A nanobody against ribosomal protein bS16c

The target is the eukaryotic small ribosomal subunit protein bS16c: MLKLRLKRCGRKKQPFYKIVVMNANSRRDGFAIEELGFYNPLNKTFKINKGRTIYRLKQGVQPTATLIDLLKKVNILTTPNIK

The starting nanobody, numbered sequentially along its chain: QVQLVESGGGLVQAGDSLRLSCAASGRIAKYYEDGWFRQALGKEREFVAVIDSSGSDTYYTDSVKGRFTISRDNAKNTVYLQMNSLKPEDTAVYYCARKNDDDDDDDDDDDANTYWGQGTQVTVSS

A model of the two together, with the target as the first chain:
């Protein structure tokens, strides 16, 4: 049971997130199983490994609602595969 | 402060088994997870397995599922990785790690809540 989520990175107390695959039962601060990229909400910059992300989505990994929006912006979710 | 010491690595042949141990000492947080990672020469460190503090919730990377088992003995504050059916591809330095989940919201620094052992070499010859 895996999920794709934003994990807060607390260095220097700036809002900055890693895009990670985690065990669904892990607490918020648990280990990332795979790091796929990052998101900076202050300037809306976004980087993601598209190939690895597509692979994880094919495995049934569930993205959070925020990540669904980001994945559409980079055309990984060009048609809603997750209704 | 948490200190982690791995042991049990060595040189074995393909098909052999090894059991790694990770002895933890120091502070025990209210919530925490333990994991095993490995780093082969010239490669980035990769996730192997994770176990929760109770020992009931585990997860494994695909390449080790069915061969490796993570477990814990909380009386000894020790985490284990039983590695069966070893392959040359499993050759790496294996690290244990503990990630604490304290309820302190002032400093959400992910690296400050993660503790690593020194690593133990596992070499699997063909």
């Amino acid at each position: 049971m895996l999920k794709l989520r934003l994990k807060r990175c607390g260095r220097k107390k700036q809002p900055f997130y890693k895009i990670v695959v985690m065990n669904a039962n892990s607490r918020r601060d648990g280990f990332a199983i795979e790091e796929l990229g990052f998101y900076n909400p202050l300037n809306k910059t976004f980087k993601i490994n598209k190939g690895r992300t597509i692979y994880r989505l094919k495995q049934g990994v569930q993205p959070t609602a925020t990540l669904i929006d980001l994945l559409k912006k980079v055309n990984i979710l060009t048609t809603p595969n997750i209704k | 402060q948490v200190q982690l010491v791995e042991s049990g690595g060595g040189l074995v042949q393909a098909g052999d088994s090894l059991r790694l141990s990770c002895a933890a000492s120091g502070r025990i947080a209210k919530y925490y997870e333990d994991g095993w990672f490995r780093q082969a020469l010239g490669k980035e460190r990769e996730f192997v397995a994770v176990i929760d503090s109770s020992g009931s919730d585990t997860y494994y990377t695909d390449s080790v599922k069915g061969r490796f088992t993570i477990s814990r003995d909380n009386a000894k504050n020790t985490v284990y990785l039983q590695m069966n059916s070893l392959k040359p591809e499993d050759t790496a330095v294996y690290y244990c790690a503990r990630k604490n989940d304290d309820d302190d919201d002032d400093d959400d620094d992910d690296d400050a809540n993660t503790y690593w052992g020194q690593g133990t070499q596992v070499t699997v010859s063909s």

All structures and binding effects described here come from computation rather than measurement.

The first variant combines Y31N in CDR1, S56G in CDR2 and A112E in CDR3. Of the original residues, only Y31 steadily touches the target, lying against its R27. Introducing these changes lowers the predicted affinity, and the model no longer places the binder with confidence. Losing the aromatic ring beside R27 may contribute, but the changes cannot be separated. The starting design remains the template, the best design so far.

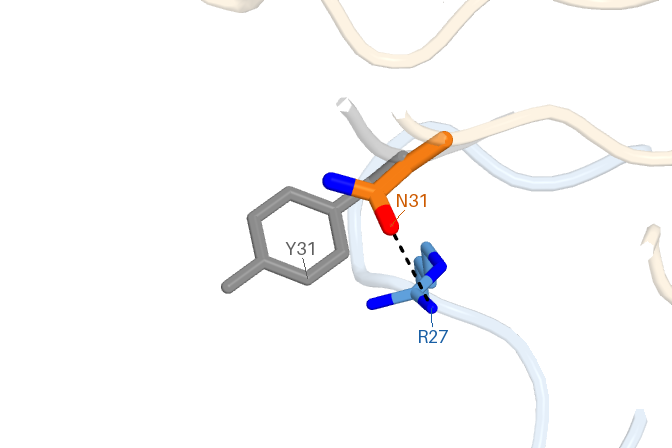
Y31N beside target R27, with the old side chain in gray, the new one in orange and target residues in blue. In every panel, a dashed line is a polar contact in that particular model; the text goes by what most predictions agree on, which may be fewer bonds.

D101E lengthens an acidic side chain in CDR3. The aspartate forms a salt bridge with target R27 and sits against target D29, a like charge. Next to the template, this variant is predicted to bind about equally well. The glutamate keeps the bridge and leaves D29, so easing that repulsion apparently buys little, and the change is not kept.

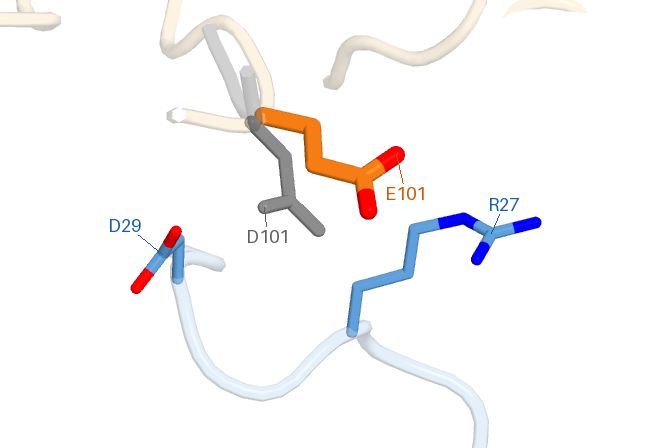
D101E with target R27 and D29.

T58L alters a CDR2 residue that only grazes target N23. The modelled binding is about as tight as the template's. Leucine grazes N23 just as threonine does, which suggests that the position is too peripheral for extra hydrophobic surface to count. The template keeps T58.

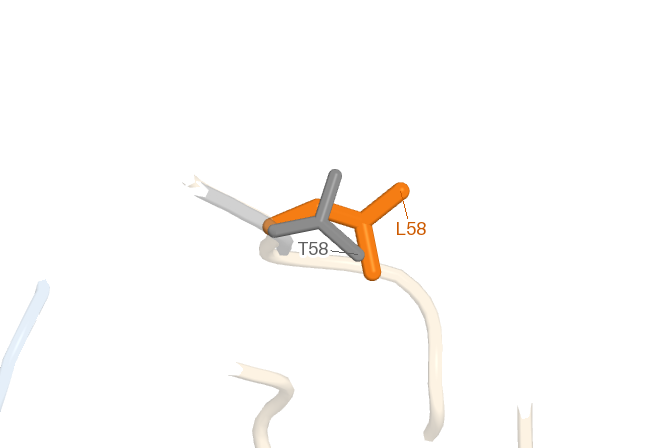
T58L, with no target residue near enough to be drawn.

Y59W, A97W and D101G come together. In the template, Y59 rests against target L2 and I33, A97 against target F31, and D101 bridges to target R27. The combination pushes predicted binding downward and leaves no reliable pose. Tryptophan may be too large where alanine already reaches F31, and glycine cannot form the salt bridge, but no single culprit is established. All are dropped.

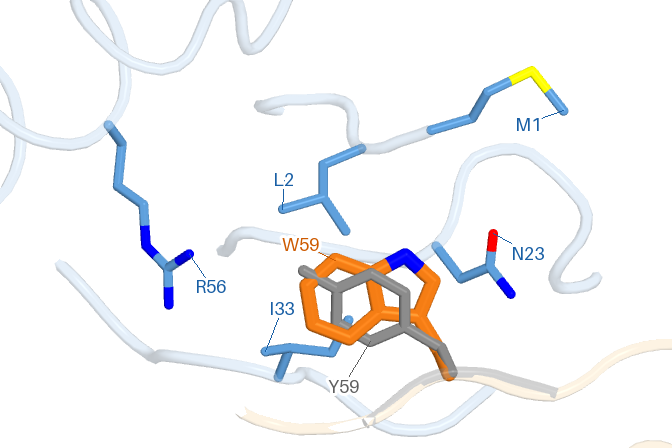
Y59W laid onto the earlier design's pose, with target M1, L2, N23, I33 and R56.

The next variant pairs E33L with Y59M. E33, in CDR1, hydrogen-bonds to target S26 and the backbone of target F31, and lies against both residues, while Y59 covers target L2 and I33. With these changes the computed hold on the target loosens, and the binder's placement becomes uncertain. A leucine side chain cannot make the glutamate's hydrogen bonds, a plausible cost, although methionine may share the blame. Neither is kept.

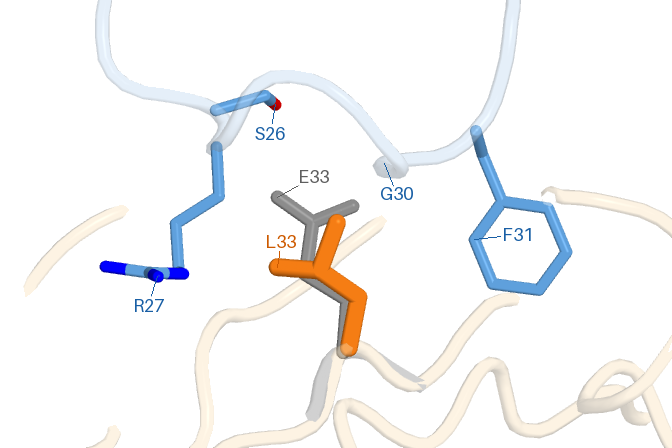
E33L laid onto the earlier design's pose, with target S26, R27, G30 and F31.

Y59S on its own removes the ring that lies against target L2 and I33. The change seems to do next to nothing to predicted binding. Serine finds a hydrogen bond to target N23, while binder D62 loses its bond to target Q59. The new polar contact may offset the lost packing; in this template, at least, the ring is dispensable. The template nonetheless retains Y59.

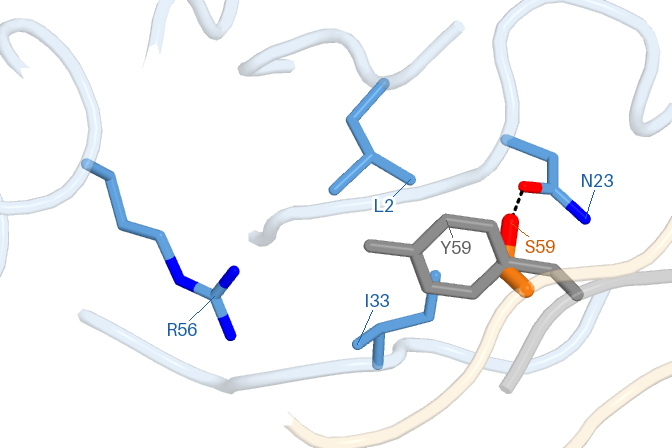
Y59S with target L2, N23, I33 and R56.

D103R reverses the charge of a CDR3 residue that forms a salt bridge with target R27. Introducing it raises the predicted affinity. The local contacts do not explain this, since R103 now sits near a like charge and binder D101 also loses its bridge to R27. Elsewhere, binder D62 loses its bond to target Q59, but Y31 gains a hydrogen bond to R27 and V50 settles against target F31 and I33. The benefit may therefore come from a better seating of the binder as a whole. This variant becomes the template.

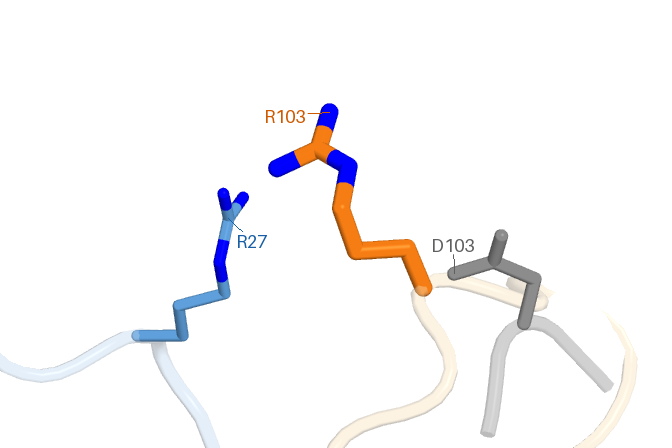
D103R beside target R27.

D57E and R98K are both conservative changes. D57, in CDR2, hydrogen-bonds to target N23 and N25, and R98, in CDR3, only brushes target F31. Compared with the template, the variant is predicted to bind better. E57 keeps those bonds and also reaches the backbone of target M1, while K98 remains marginal. In CDR1, Y32 takes over from Y31 against target R27 and hydrogen-bonds to the side chain and backbone of target D29; binder D101 stops leaning on R27. The glutamate's longer reach is an attractive explanation, though it is not tested alone. Both changes are carried forward.

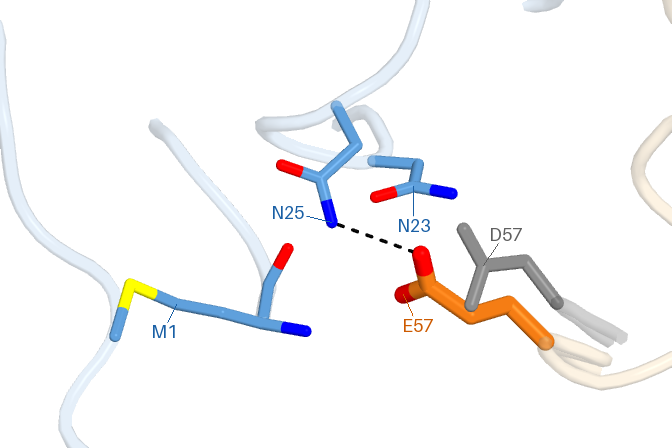
D57E with target M1, N23 and N25.

K99T, D108Y and D109W all fall in CDR3. K99 hydrogen-bonds to the backbone of target D29 and lies along G30 and F31, despite the nearby positive charge of target K7. D108 bridges to target R8 and contacts R11 and K12, whereas D109 only skims R8 to G10. This variant is predicted to bind far less tightly than the template. T99 retains only F31, Y108 has no steady partner, and binder Y32 loses R27 and D29. W109 does lie against target G10, R11 and K12, but that apparently cannot repay the lost polar contacts. The template stands.

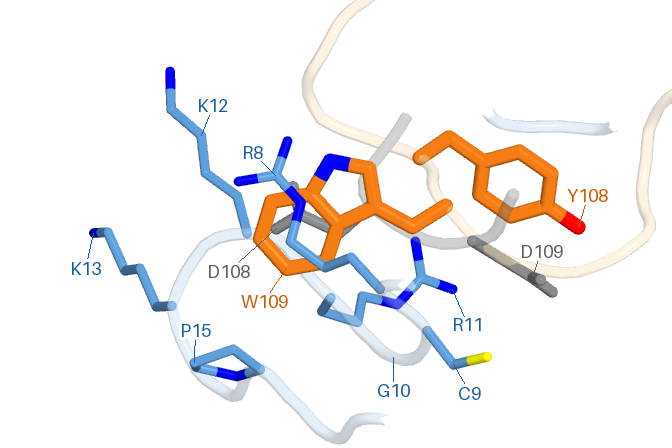
D108Y and D109W with the target stretch from R8 to K13, and P15.

N113H changes a CDR3 asparagine that sits against target D29 and hydrogen-bonds to it. The change pushes predicted binding downward. Histidine makes only glancing contact with D29, and binder D110 loses a salt bridge to target R8. The small amide probably offers a hydrogen-bond geometry that the ring cannot reproduce, so N113 stays.

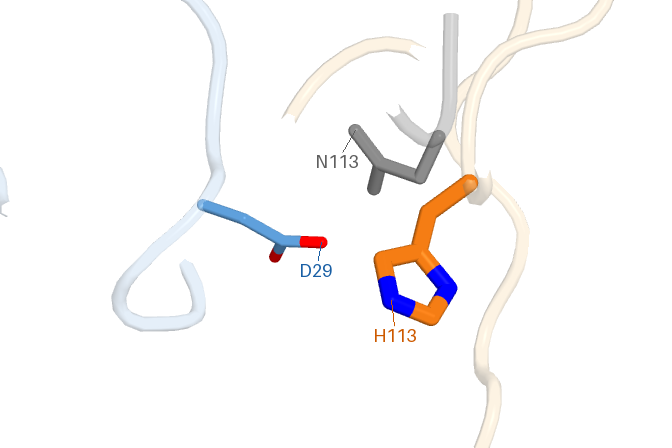
N113H beside target D29.

E33W comes with E57D, which restores the original aspartate. E33 still bonds to target S26 and the F31 backbone, and E57 to target M1, N23 and N25. With this pair the modelled hold loosens greatly, and no dependable pose emerges. Earlier designs dock with D57, so suspicion falls more on the bulky tryptophan replacing a hydrogen-bonding carboxylate, though the reversion may cost something too. Neither is kept.

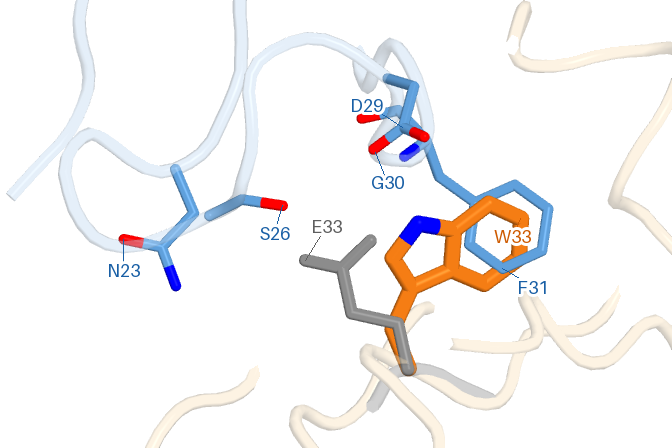
E33W laid onto the earlier design's pose, with target N23, S26, D29, G30 and F31.

Y32S and E57L change CDR1 and CDR2 together. Y32 lies against target R27 and G30 and hydrogen-bonds to D29 and G30, while E57 ties down target M1, N23 and N25. The pair seems to hurt predicted binding badly, leaving the complex without a well-defined arrangement. Serine lacks the tyrosine's reach and leucine has no polar group, so separate patches probably weaken at once. Both are discarded.

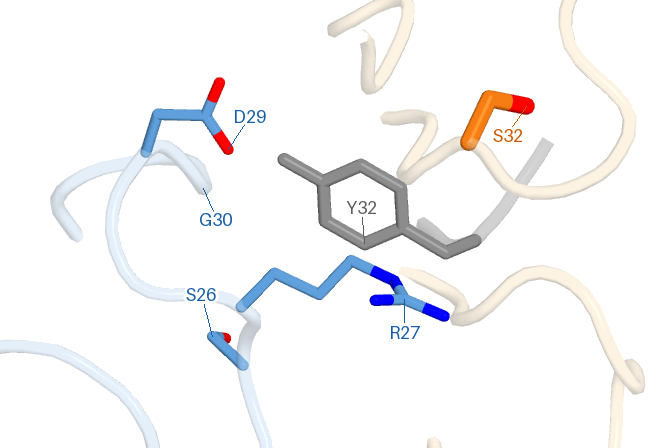
Y32S with target S26, R27, D29 and G30.

D110E and N113Y enlarge residues late in CDR3. D110 nestles among target K7, R8, R28 and D29, bridging to both arginines and bonding to the R8 backbone; N113 bonds to D29. Introducing the pair sharply lowers the predicted affinity, and the model cannot settle on a pose. Tyrosine may misfit as histidine seems to, and glutamate may overshoot despite keeping the charge, but their shares are unknown. The template is unchanged.

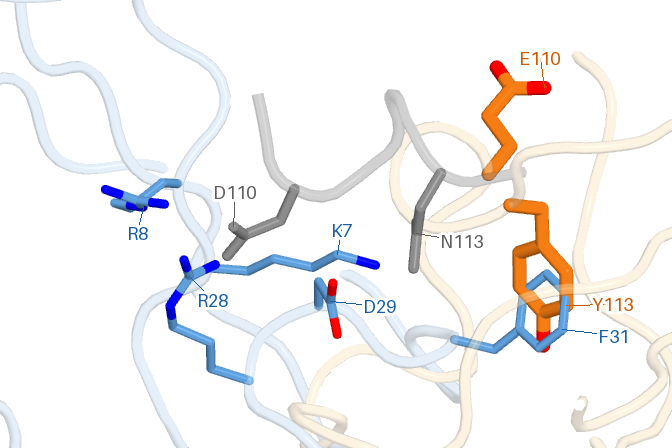
D110E and N113Y laid onto the earlier design's pose, with target K7, R8, R28, D29 and F31.

N100D, D101W and D111A also lie in CDR3. N100 has no steady partner, D101 holds target R27 through a salt bridge and a backbone hydrogen bond, and D111 bridges to target K7 and K18. Next to the template, this variant is predicted to bind better, in a shifted pose. W101 spreads across target R27, D29 and G30, A111 just brushes D29, and D100 makes no steady contact. Binder A112 now touches D29 and bonds to it through its own backbone, while Y32 gives up R27 and D29 and Y31 returns to R27. Broad aromatic contact with this loop may be worth more than exposed salt bridges, but tryptophan cannot be credited alone. All three changes enter the template.

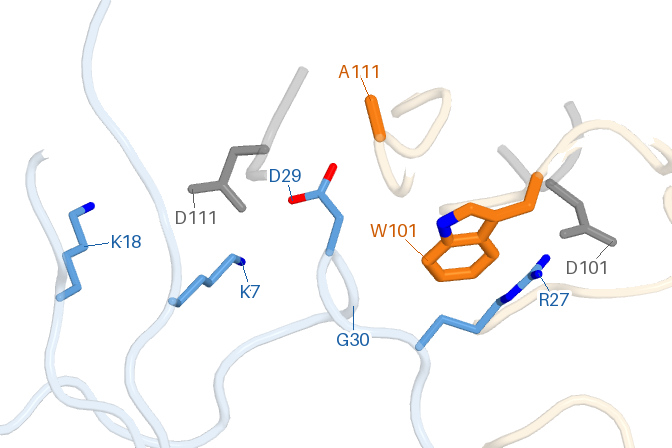
D101W and D111A with target K7, K18, R27, D29 and G30.

Y31E, D106G and D108F follow. Y31 lies against target R27, while in this pose D106 and D108 only graze target R27 and R28, respectively. The variant is expected to bind far less tightly than the template. Yet E31 bridges to R27, F108 meets target R8 and R28, and binder W101, D110 and N113 gain polar contacts. G106 touches nothing steadily, and binder A112 loses D29. The contacts do not readily explain so large a drop, although losing the Y31 ring or making CDR3 more flexible could contribute. None is kept.

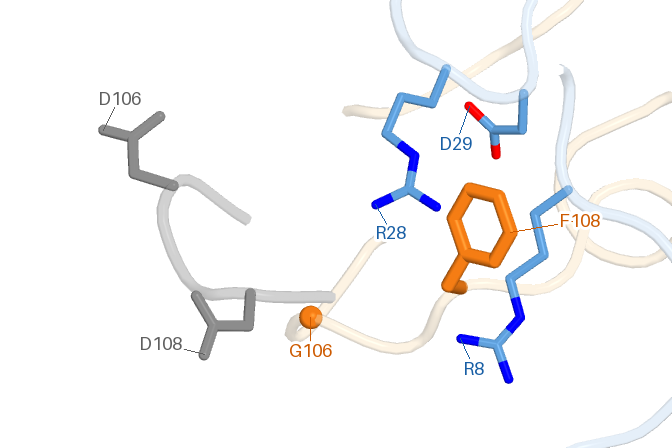
D108F and D106G, with the old binder laid onto the new pose, near target R8, R28 and D29.

E33I is paired with Y59K. E33 retains its bonds to target S26 and the F31 backbone. Y59 now hydrogen-bonds to the backbone of target M1 and lies against M1, L2, N23 and I33. Together the changes push predicted binding steeply downward, with no trustworthy placement of the binder. Isoleucine removes hydrogen bonds and lysine brings charge to a largely nonpolar patch, so either could be responsible. The template stays.

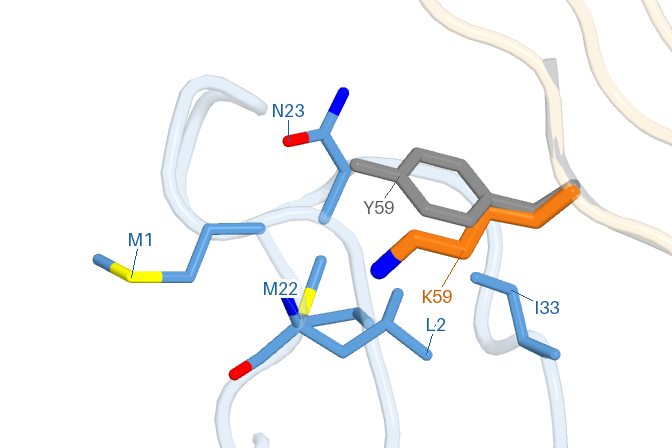
Y59K laid onto the earlier design's pose, with target M1, L2, M22, N23 and I33.

E33A and Y59L put nonpolar side chains at the same positions, in place of the glutamate holding target S26 and F31 and the tyrosine covering target M1, L2, N23 and I33. With them the computed hold loosens greatly, and the pose is again unresolved. Neither side chain is bulky or charged, so missing hydrogen bonds and contact area seem likelier causes than crowding. Both are dropped.

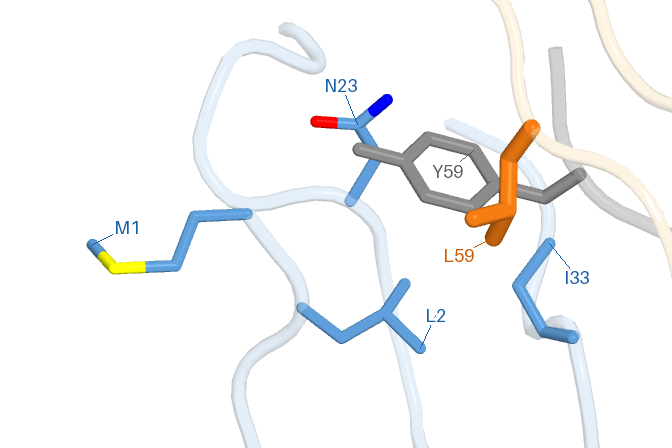
Y59L with target M1, L2, N23 and I33.

Y59R replaces that tyrosine, with its hydrogen bond to target M1, while leaving E33 intact. The change seems to hurt predicted binding severely. Arginine still touches target L2 and I33 but loses M1 and N23. Binder E57 also loses its bonds to M1 and N25, and W101 leaves target D29. Since serine is tolerated in the starting design, either the tyrosine matters more in the present pose, or a long positive side chain is especially disruptive here. Y59 is retained.

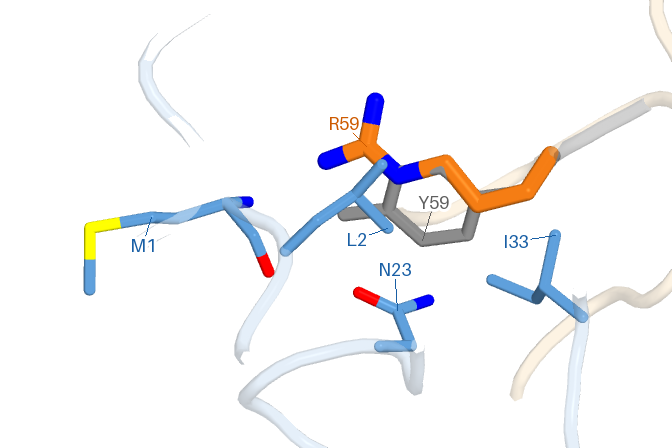
Y59R with target M1, L2, N23 and I33.

The best design overall carries D57E, R98K, N100D, D101W, D103R and D111A. It is predicted to bind far better than the start, with moderate confidence in its interface: QVQLVESGGGLVQAGDSLRLSCAASGRIAKYYEDGWFRQALGKEREFVAVIDSSGSETYYTDSVKGRFTISRDNAKNTVYLQMNSLKPEDTAVYYCAKKDWDRDDDDDDDAANTYWGQGTQVTVSS

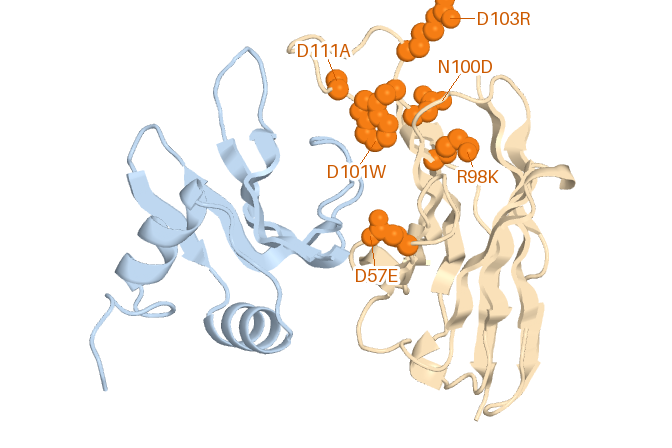
The final complex, with the target in pale blue, the binder in pale orange and side chains that differ from the start as orange spheres.

The predictions favor a binder that surrounds target F31 and I33 with nonpolar side chains, here F37, F47, V50 and A97, and holds the neighboring loop through hydrogen bonds. They favor glutamate at binder position 33, bonded to target S26 and the F31 backbone; every replacement fares worse, although always in company with another change. Toward the target's N terminus, they favor glutamate at 57, reaching M1 and N25, and tyrosine at 59, spanning M1, L2, N23 and I33. Binder D62 adds a salt bridge to target R52 at the edge.

Along target R27 to G30, the favored design offers aromatic faces at binder positions 31 and 101, a lysine at 99 that bonds to the D29 backbone, and a small alanine at 112 whose backbone bonds to D29. The clearest things to avoid are arginine at 59 and histidine for asparagine at 113; combinations with bulky residues at 33 or 97 also fare poorly. Although the target is rich in positive charge, the predictions do not simply reward acidic partners. They favor arginine over aspartate at 103 and accept the loss of salt bridges in designs that appear to fit more closely around the R27 to I33 stretch.